# Reshaping an antibody against a Pseudopedobacter lipase helper protein

The target is a lipase helper protein from Pseudopedobacter, or possibly one domain of it: MKRFFVTASLAMGLLMSAYAQDQKPAVKIPYYSQEFLDELKATPEQKAAINKLMDDFKAESKKVKANTALSEDEKKAEIAKLTKDRTAAYYKVLNEEQNQYIKTKRKQLATEATQTN

The starting antibody Fv, with heavy (H:) and light (L:) chains each numbered sequentially, is: VH: DVQLQESGPSLVKPSQTLSLTCSVTGDSITDDDWSWIRKFPGNRLEYMGYVEPDGDTYYNPSLKSRISITRDTSKNQYYLDLNSVTTEDTATYYCANKLLEYWGQGTLVTVSA VL: DIVLTQSPATLSVTPGNSVSLSCRASQSVRILLHWYQQKSHESPRLLIKAAAIRASGIPSRFSGSGSGTDFTLSINSVETEDFGMYFCQQDYGGQITFGGGTKLEIK

Computed backbone of the complex, before any changes:
């Protein structure tokens, strides 16, 4: 069933919602994927900025994890701060229409998870 | 088309509490983090703090003993309280979202005896 | 706190000429550097976000560049409506600070 790959790609979100009985988390939005950035109609400049946000996050997280002066709780707190900053910057790179698209998609996914309980 | 409007007194006496309201239209205050910023005479801008939808706050350390930012989701408003003001708190006060994309018009507050 | 130093403090330009405004951070802010315009009796207006992304509705004569500690706002062919104050702002690590501003005035 070769056309099933396209249907499987579309149905993966629906199957994850319908198959939530195995207690796996709902499908997350793949914020940094090329496919999602294309879905948002991100410009080349926006894509470059978003890729740099991820590259910077990875570099800083690696430094935090390697810092022997930090306890494990301190490392976790620093990485949580880096994550929050990256998330804020991600939305700042996008325009209002793109941000609204994400808000709507998040609300849609949250509603579907509640209704499949 | 999100709009923000500051309201409150234009004159406050030293040692009193400065209290301002920001009214938000075109968006729910539960969908963003909301900020206060002030501009002193001489054009210096200072970020004061923000409140998250769940009521958690961040305050500029220089203000943290004097500042409170709260919200009322039923009125779609959020608030600034700045305690124990002095003439050095004379400024134009702005409300804005955390990302500083939407700003109110600003309100001048003069602290004077 | 991260200190943002803007230069020059005042920049006089004849309309039609191009200018560059500088913002230098005391430590790296990555790309988390933003530019605002404030004209007399108006609120600040976001021009450039994340070092180089024009905000919605901003004319293409405005552009930003830089990363780390050194950032530039460029205005190609300055128009009379462009004069006013320009501020940089950073939000790296949850610390939110503004530069001291550059006044752009007509020569």
């Amino acid at each position: 069933m070769k056309r099933f790959f396209v249907t499987a790609s579309l149905a993966m979100g629906l199957l994850m919602s319908a198959y939530a009985q195995d207690q796996k988390p709902a499908v997350k939005i793949p914020y940094y994927s090329q496919e999602f950035l294309d879905e948002l109609k991100a410009t080349p400049e926006q894509k470059a900025a978003i890729n740099k946000l991820m590259d910077d996050f990875k570099a800083e997280s690696k430094k935090v994890k390697a810092n022997t002066a930090l306890s494990e709780d301190e490392k976790k707190a620093e990485i949580a701060k880096l994550t929050k900053d990256r998330t804020a910057a991600y939305y700042k790179v996008l325009n209002e229409e793109q941000n609204q698209y994400i808000k709507t998609k998040r609300k849609q996914l949250a509603t579907e998870a509640t209704q499949t309980n | 088309d999100v709009q923000l409007q500051e309201s409150g007194p234009s004159l406050v006496k030293p040692s009193q509490t400065l209290s301002l309201t920001c009214s938000v239209t075109g968006d729910s205050i539960t969908d963003d983090d909301w900020s206060w910023i002030r501009k002193f005479p001489g054009n210096r801008l200072e970020y004061m703090g923000y409140v998250e939808p769940d009521g958690d706050t961040y305050y500029n350390p220089s203000l943290k003993s004097r500042i409170s930012i709260t919200r009322d989701t039923s009125k779609n408003q959020y608030y600034l309280d700045l305690n124990s003001v002095t003439t050095e708190d004379t400024a134009t006060y702005y409300c804005a979202n955390k990302l500083l994309e939407y700003w109110g018009q600003g309100t001048l507050v003069t602290v004077s005896a | 706190d991260i200190v943002l130093t803007q230069s020059p403090a005042t920049l006089s330009v004849t309309p039609g000429n191009s200018v560059s405004l500088s913002c230098r951070a005391s430590q790296s802010v990555r790309i988390l550097l933003h530019w605002y315009q404030q004209k007399s009796h108006e609120s600040p207006r976001l021009l450039i976000k994340a070092a180089a992304i024009r905000a919605s509705g901003i004319p293409s004569r405005f552009s930003g560049s830089g990363s780390g500690t050194d950032f530039t706002l460029s205005i190609n062919s300055v128009e009379t409506e462009d004069f006013g104050m320009y501020f940089c702002q950073q939000d790296y690590g949850g610390q939110i600070t503004f530069g001291g501003g550059t006044k752009l005035e007509i020569k």

All the structures and binding outcomes here are computed predictions, not measurements.

## Round 1

Two swaps are made, H:aspartate 31 to tyrosine and L:leucine 32 to valine, and predicted binding declines. One trades a charge for a ring in CDR-H1, and the other shortens a hydrophobic side chain in CDR-L1. Neither the start nor the variant docks convincingly, so contacts offer no explanation. The start remains the parent, the design we keep building on.

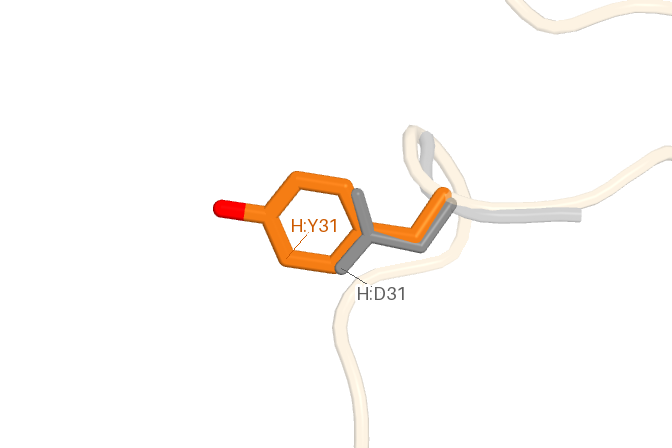
H:Asp31 to Tyr, with the old binder laid onto the new pose, the old side chain gray, the new one orange and no target residue (otherwise blue) near enough to draw. Each close-up shows one of several predicted models, with close polar atoms joined by dashes; the text goes by what most predictions agree on, which may be fewer bonds.

## Round 2

Set against the parent, the variant with H:aspartate 27 to glutamate and L:isoleucine 31 to phenylalanine is predicted to bind less well. The CDR-H1 acid gets longer and the CDR-L1 side chain bulkier, but the antibody's placement stays uncertain.

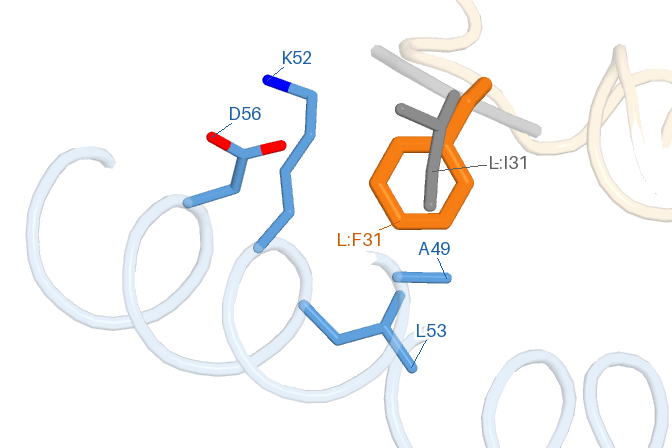
L:Ile31 to Phe near target Ala49, Lys52, Leu53 and Asp56.

## Round 3

What H:tyrosine 50 to phenylalanine and L:tyrosine 92 to phenylalanine produce is weaker modelled binding. The rings, in CDR-H2 and CDR-L3, each lose a hydroxyl. Without a reliable pose, we cannot say what those groups were doing.

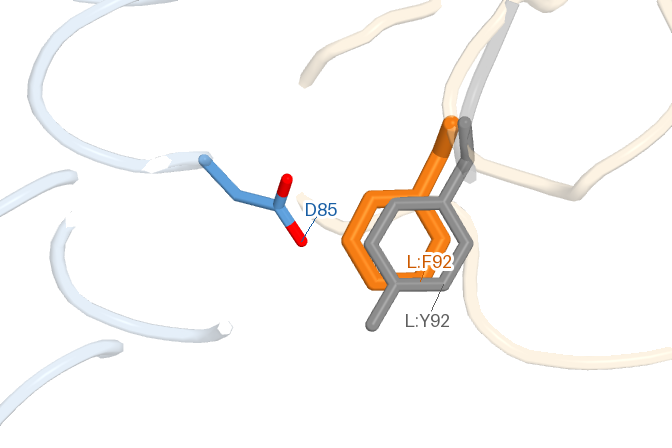
L:Tyr92 to Phe near target Asp85, with the old binder superposed on the new pose.

## Round 4

With L:isoleucine 53 to asparagine and L:glycine 94 to histidine, expected affinity worsens. CDR-L2 becomes more polar and CDR-L3 gives up a flexible glycine, and there is still no trustworthy interface to read.

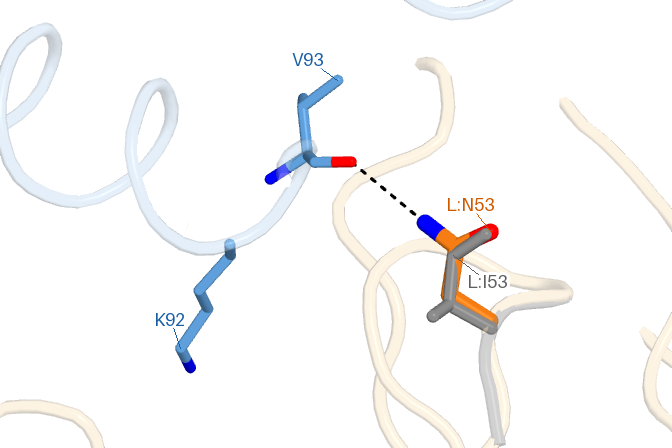
L:Ile53 to Asn near target Lys92 and Val93, with the old binder superposed on the new pose.

## Round 5

The computed result for L:histidine 34 to alanine and L:isoleucine 53 to proline is weaker binding. Alanine removes a ring from CDR-L1, and proline constrains the CDR-L2 backbone. The docking is too doubtful to implicate either.

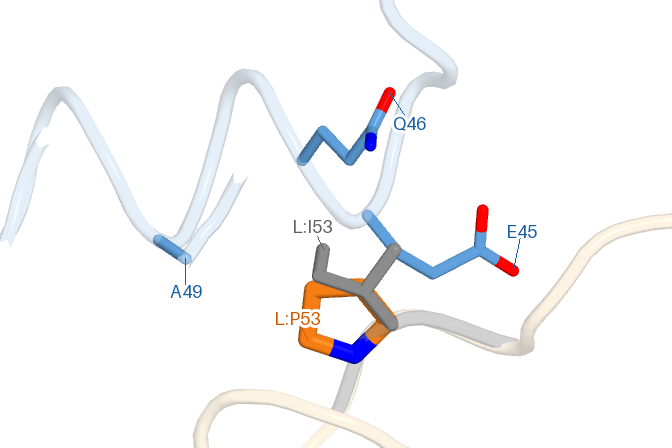
L:Ile53 to Pro near target Glu45, Gln46 and Ala49, with the old binder superposed on the new pose.

## Round 6

We change H:aspartate 27 to tyrosine and H:glutamate 52 to tryptophan, and the predicted outcome is a decline. Replacing acids with aromatics in CDR-H1 and CDR-H2 leaves the pose unresolved, so the start is still the parent.

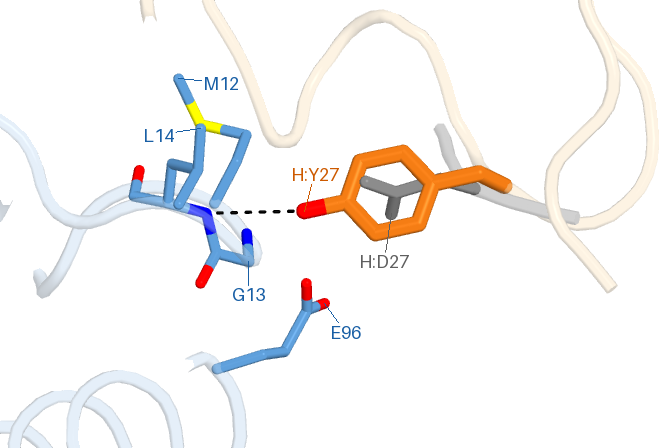
H:Asp27 to Tyr near target Met12, Gly13, Leu14 and Glu96, with the old binder superposed on the new pose.

## Round 7

The variant carrying H:tyrosine 58 to aspartate and L:glycine 93 to leucine is far superior to the parent in predicted binding. We now have a credible pose. In CDR-L3, L:Leu93 rests against the target's Asp85 and hydrogen-bonds to it through the backbone, while H:Asp58, in CDR-H2, makes no consistent contact.

Leucine may add packing surface and steady a flexible loop, but losing the tyrosine could matter too. This pair becomes the parent.

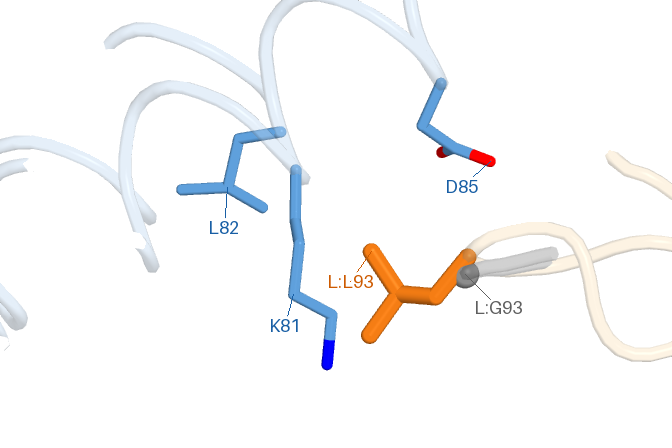
L:Gly93 to Leu beside target Lys81, Leu82 and Asp85, with the old binder superposed on the new pose.

## Round 8

Taking L:arginine 30 to glycine and L:leucine 93 to glycine produces weaker predicted binding. In CDR-L1, L:Arg30 lies against target Asp56 and Glu60 and forms a salt bridge with the latter, though it also sits near the like-charged Lys63. Glycine only grazes Asp56.

L:Gly93 keeps the backbone hydrogen bond to target Asp85 but loses the packing. Stripping contact surface from both loops plausibly explains the decline.

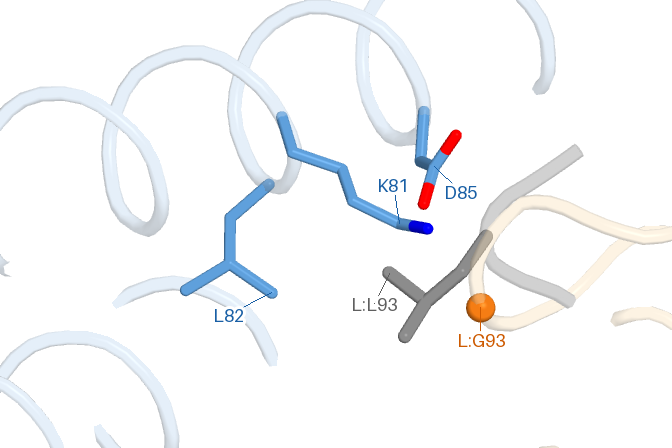
L:Leu93 to Gly beside target Lys81, Leu82 and Asp85.

## Round 9

For L:leucine 32 to histidine with L:leucine 93 to isoleucine, modelled affinity worsens. L:Leu32 lightly touches target Leu53, Asp85 and Ala89, and histidine brushes only Leu53 and Ala89. L:Ile93 leans on target Lys81, giving up both the packing and the hydrogen bond at Asp85.

The pose shifts, bringing L:Arg30 into a salt bridge with target Asp56 but also close to positive Lys52. Isoleucine branches next to the backbone, which may suit this loop poorly.

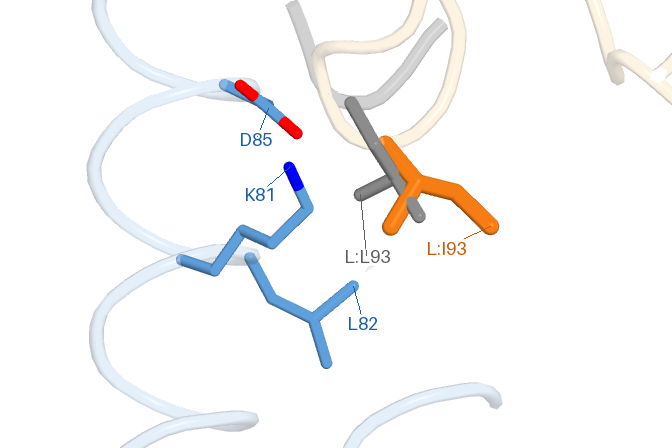
L:Leu93 to Ile beside target Lys81, Leu82 and Asp85.

## Round 10

Computing L:arginine 30 to tyrosine with L:leucine 32 to tyrosine gives weaker binding. L:Tyr30 still meets target Asp56, but has a hydrogen bond to Glu60 in place of the salt bridge. L:Tyr32 turns light contacts with target Leu53, Asp85 and Ala89 into full packing, while L:Leu93 loses its packing against Asp85. The extra bulk may come at a neighboring loop's expense.

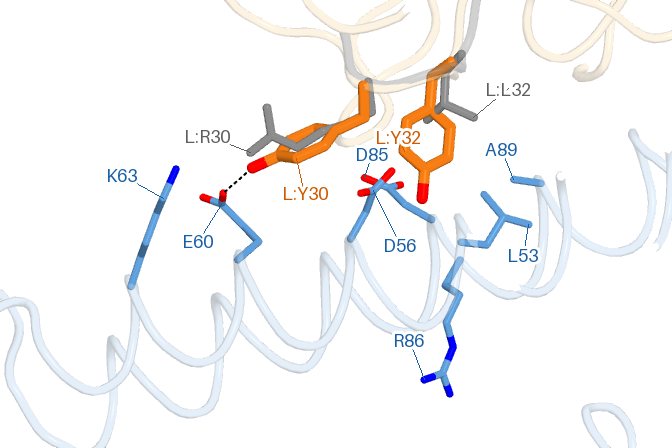
L:Arg30 to Tyr and L:Leu32 to Tyr among target Leu53, Asp56, Glu60, Lys63, Asp85, Arg86 and Ala89.

## Round 11

The swaps are H:aspartate 31 to leucine and L:lysine 49 to tryptophan, and predicted binding falls sharply. In the parent, H:Asp31 just reaches target Lys103. L:Lys49, a framework residue, does more, lying against target Lys92 and hydrogen-bonding to the backbone of Lys92 and Leu94.

The variant has no dependable pose. I suspect the tryptophan, since a rigid ring cannot reach backbone carbonyls as a flexible amine does, but the pairing leaves that unproven.

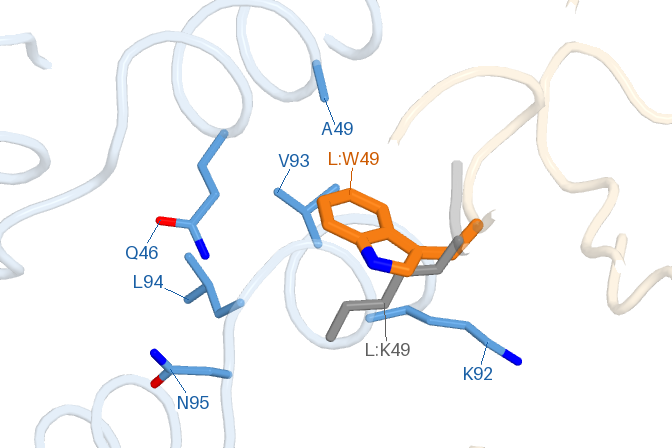
L:Lys49 to Trp among target Gln46, Ala49, Lys92, Val93, Leu94 and Asn95.

## Round 12

Compared with the parent, H:leucine 99 to methionine with L:aspartate 91 to asparagine is predicted to be far inferior. In CDR-H3, H:Met99 preserves leucine's packing and backbone hydrogen bond at target Lys92, and adds contact with Ala88.

In CDR-L3, L:Asp91 has a salt bridge to that same lysine, whereas neutral asparagine merely skims target Asp85. H:Tyr102 also loses its hydrogen bond to target Glu96. The lost polar contacts may contribute, though neither swap is tested alone.

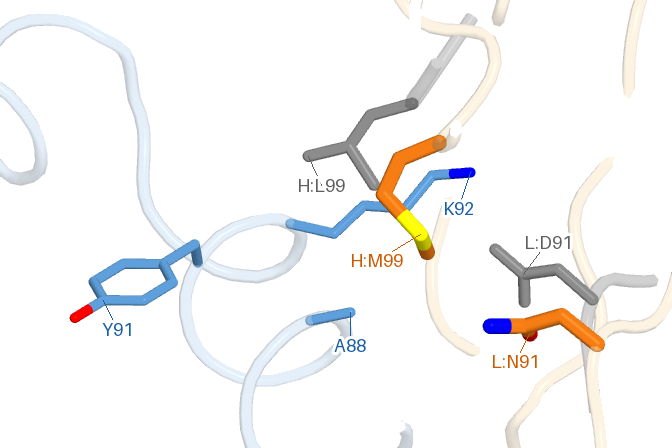
H:Leu99 to Met and L:Asp91 to Asn around target Ala88, Tyr91 and Lys92.

## Round 13

Together, H:leucine 99 to asparagine and L:arginine 30 to isoleucine produce weaker modelled binding. H:Asn99 hydrogen-bonds to target Lys92 but no longer packs against it. The pose moves, and L:Ile30 leaves target Asp56 and Glu60 for Ala49, Lys52 and Leu53, while L:Ile31 loses its hold on the last two.

H:Asp58 gains a salt bridge to target Lys81, L:Leu32 settles against Ala89 and L:Tyr92 against Asp56, but H:Tyr102 lets go of Glu96. The new contacts apparently do not repay the old.

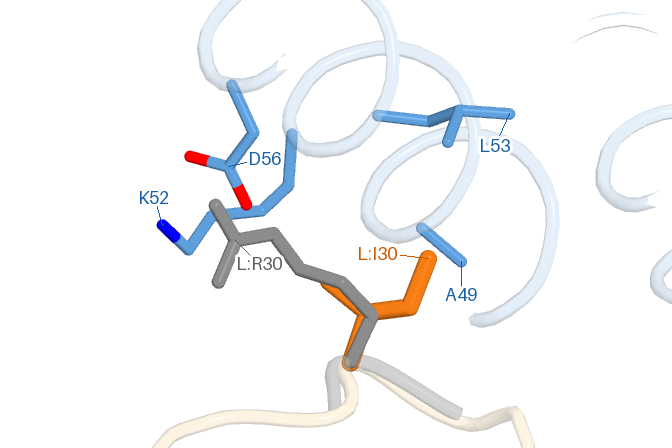
L:Arg30 to Ile near target Ala49, Lys52, Leu53 and Asp56, with the old binder superposed on the new pose.

## Round 14

With L:arginine 30 to threonine and L:isoleucine 53 to leucine, expected affinity improves. L:Thr30 stays against target Asp56 and Glu60, shedding both the salt bridge and the unfavorable approach to Lys63. L:Leu53 keeps isoleucine's contacts with target Glu45 and Gln46 and adds Val93, plausibly a better hydrophobic fit.

Elsewhere, H:Asp32 hydrogen-bonds to target Tyr19, and H:Asp33 bonds to and rests on Ser17. L:Ile31 loses target Ala49, H:Tyr102 loses Glu96, and L:Asp91 loses its bridge to Lys92. That bridge is evidently dispensable here, so it may not account for round 12. Both swaps enter the parent.

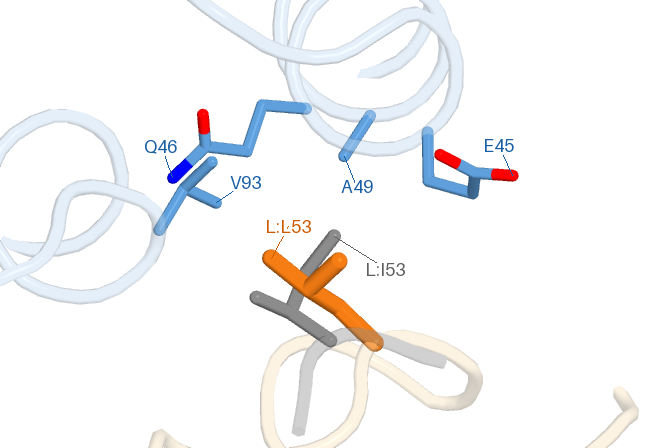
L:Ile53 to Leu beside target Glu45, Gln46, Ala49 and Val93.

## Round 15

The computed effect of H:proline 53 to serine and L:glycine 94 to alanine is tighter binding. In CDR-H2, serine gives up proline's contact with target Ser17 and finds no lasting partner. L:Ala94 keeps glycine's backbone hydrogen bond to target Asp85, and L:Leu93 loses a contact with Lys81.

The contacts do not explain the gain; perhaps one loop relaxes or the other stiffens. This variant becomes the parent.

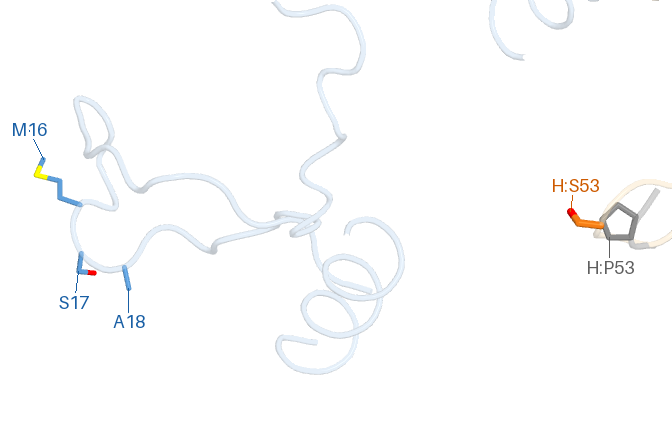
H:Pro53 to Ser near target Met16, Ser17 and Ala18.

## Round 16

We swap H:glutamate 52 to leucine and H:glutamate 101 to glutamine, and predicted binding is essentially unchanged. H:Leu52 forfeits the salt bridge to target Lys84, and H:Tyr50 loses its hydrogen bond there. In CDR-H3, H:Gln101 brushes target Tyr91, Lys92 and Leu94 as glutamate does, and now Asn99 too, while H:Leu99 stops packing against Lys92.

Either these lost contacts are worth little or something offsets them. The parent stays.

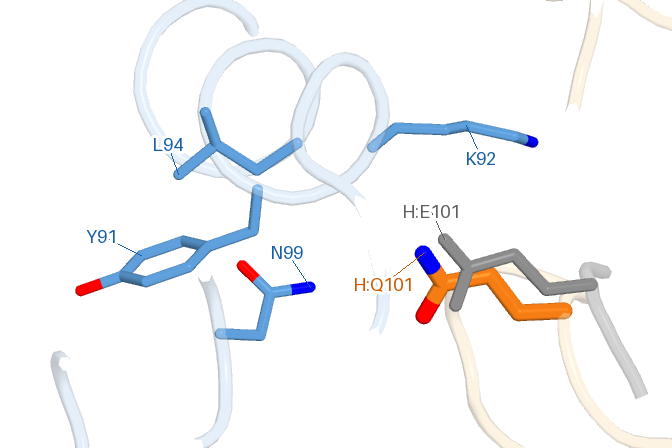
H:Glu101 to Gln near target Tyr91, Lys92, Leu94 and Asn99.

## Round 17

Against the parent, H:leucine 99 to aspartate with L:isoleucine 31 to lysine is predicted to bind far worse. H:Leu99 nestles against target Ala88, Tyr91 and Lys92, with a backbone hydrogen bond to the lysine, and L:Ile31 lies on Lys52 and Leu53. The variant can no longer be placed reliably.

Both swaps put charge where hydrocarbon was packing, which probably costs more than any salt bridge could return. The parent is kept.

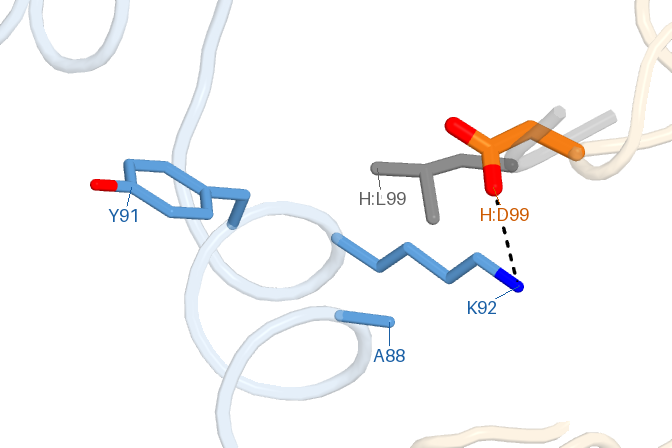
H:Leu99 to Asp beside target Ala88, Tyr91 and Lys92.

## The resulting design

The best design is the round 15 variant, with a confidently modelled interface and predicted binding far better than the start. It carries H:Ser53, H:Asp58, L:Thr30, L:Leu53, L:Leu93 and L:Ala94.

Its sequence is: VH: DVQLQESGPSLVKPSQTLSLTCSVTGDSITDDDWSWIRKFPGNRLEYMGYVESDGDTDYNPSLKSRISITRDTSKNQYYLDLNSVTTEDTATYYCANKLLEYWGQGTLVTVSA VL: DIVLTQSPATLSVTPGNSVSLSCRASQSVTILLHWYQQKSHESPRLLIKAAALRASGIPSRFSGSGSGTDFTLSINSVETEDFGMYFCQQDYLAQITFGGGTKLEIK

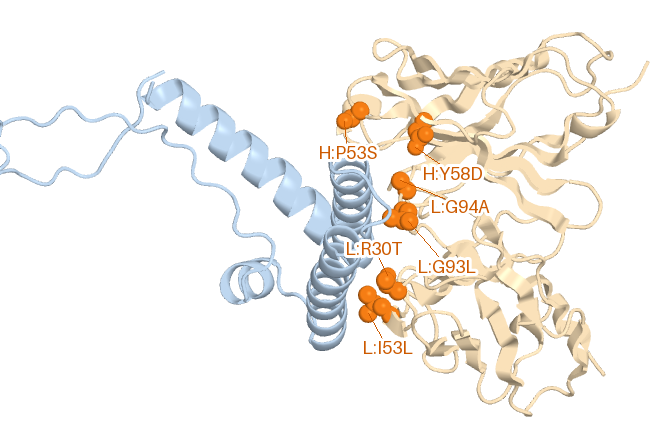
The final complex, with the target pale blue, the binder pale orange and side chains that differ from the start as orange spheres.

## What this target wants

The predictions favor a binder that surrounds target Lys92 on a largely helical surface. H:Leu99, L:His34 and L:Leu46 pack around it, L:Tyr36 hydrogen-bonds to it, and L:Lys49 reaches the backbone of target residues 92 to 94. That suggests keeping leucine at H:99 and a long, flexible donor at L:49.

At target Asp85, the models favor backbone hydrogen bonds from L:Leu93 and L:Ala94, with the leucine lying against Glu78 and Leu82. Medium-sized aliphatic side chains suit L:31 against target Lys52 and Leu53, L:32 against Asp85, and L:53 against Glu45, Gln46 and Val93. A small polar threonine suffices at L:30 beside target Asp56 and Glu60, where L:Tyr92 adds a hydrogen bond to the glutamate.

Heavy-chain acids meet the target's lysines, H:Asp27 at Lys103 and H:Glu52 at Lys84, although the latter looks replaceable and H:Lys98 leaves a like charge nearby.

The predictions disfavor charge at H:99 and L:31, bulky rings at L:30, L:32 and L:49, and glycine or isoleucine at L:93. Every swap comes paired with another, so these are inferred preferences rather than isolated effects.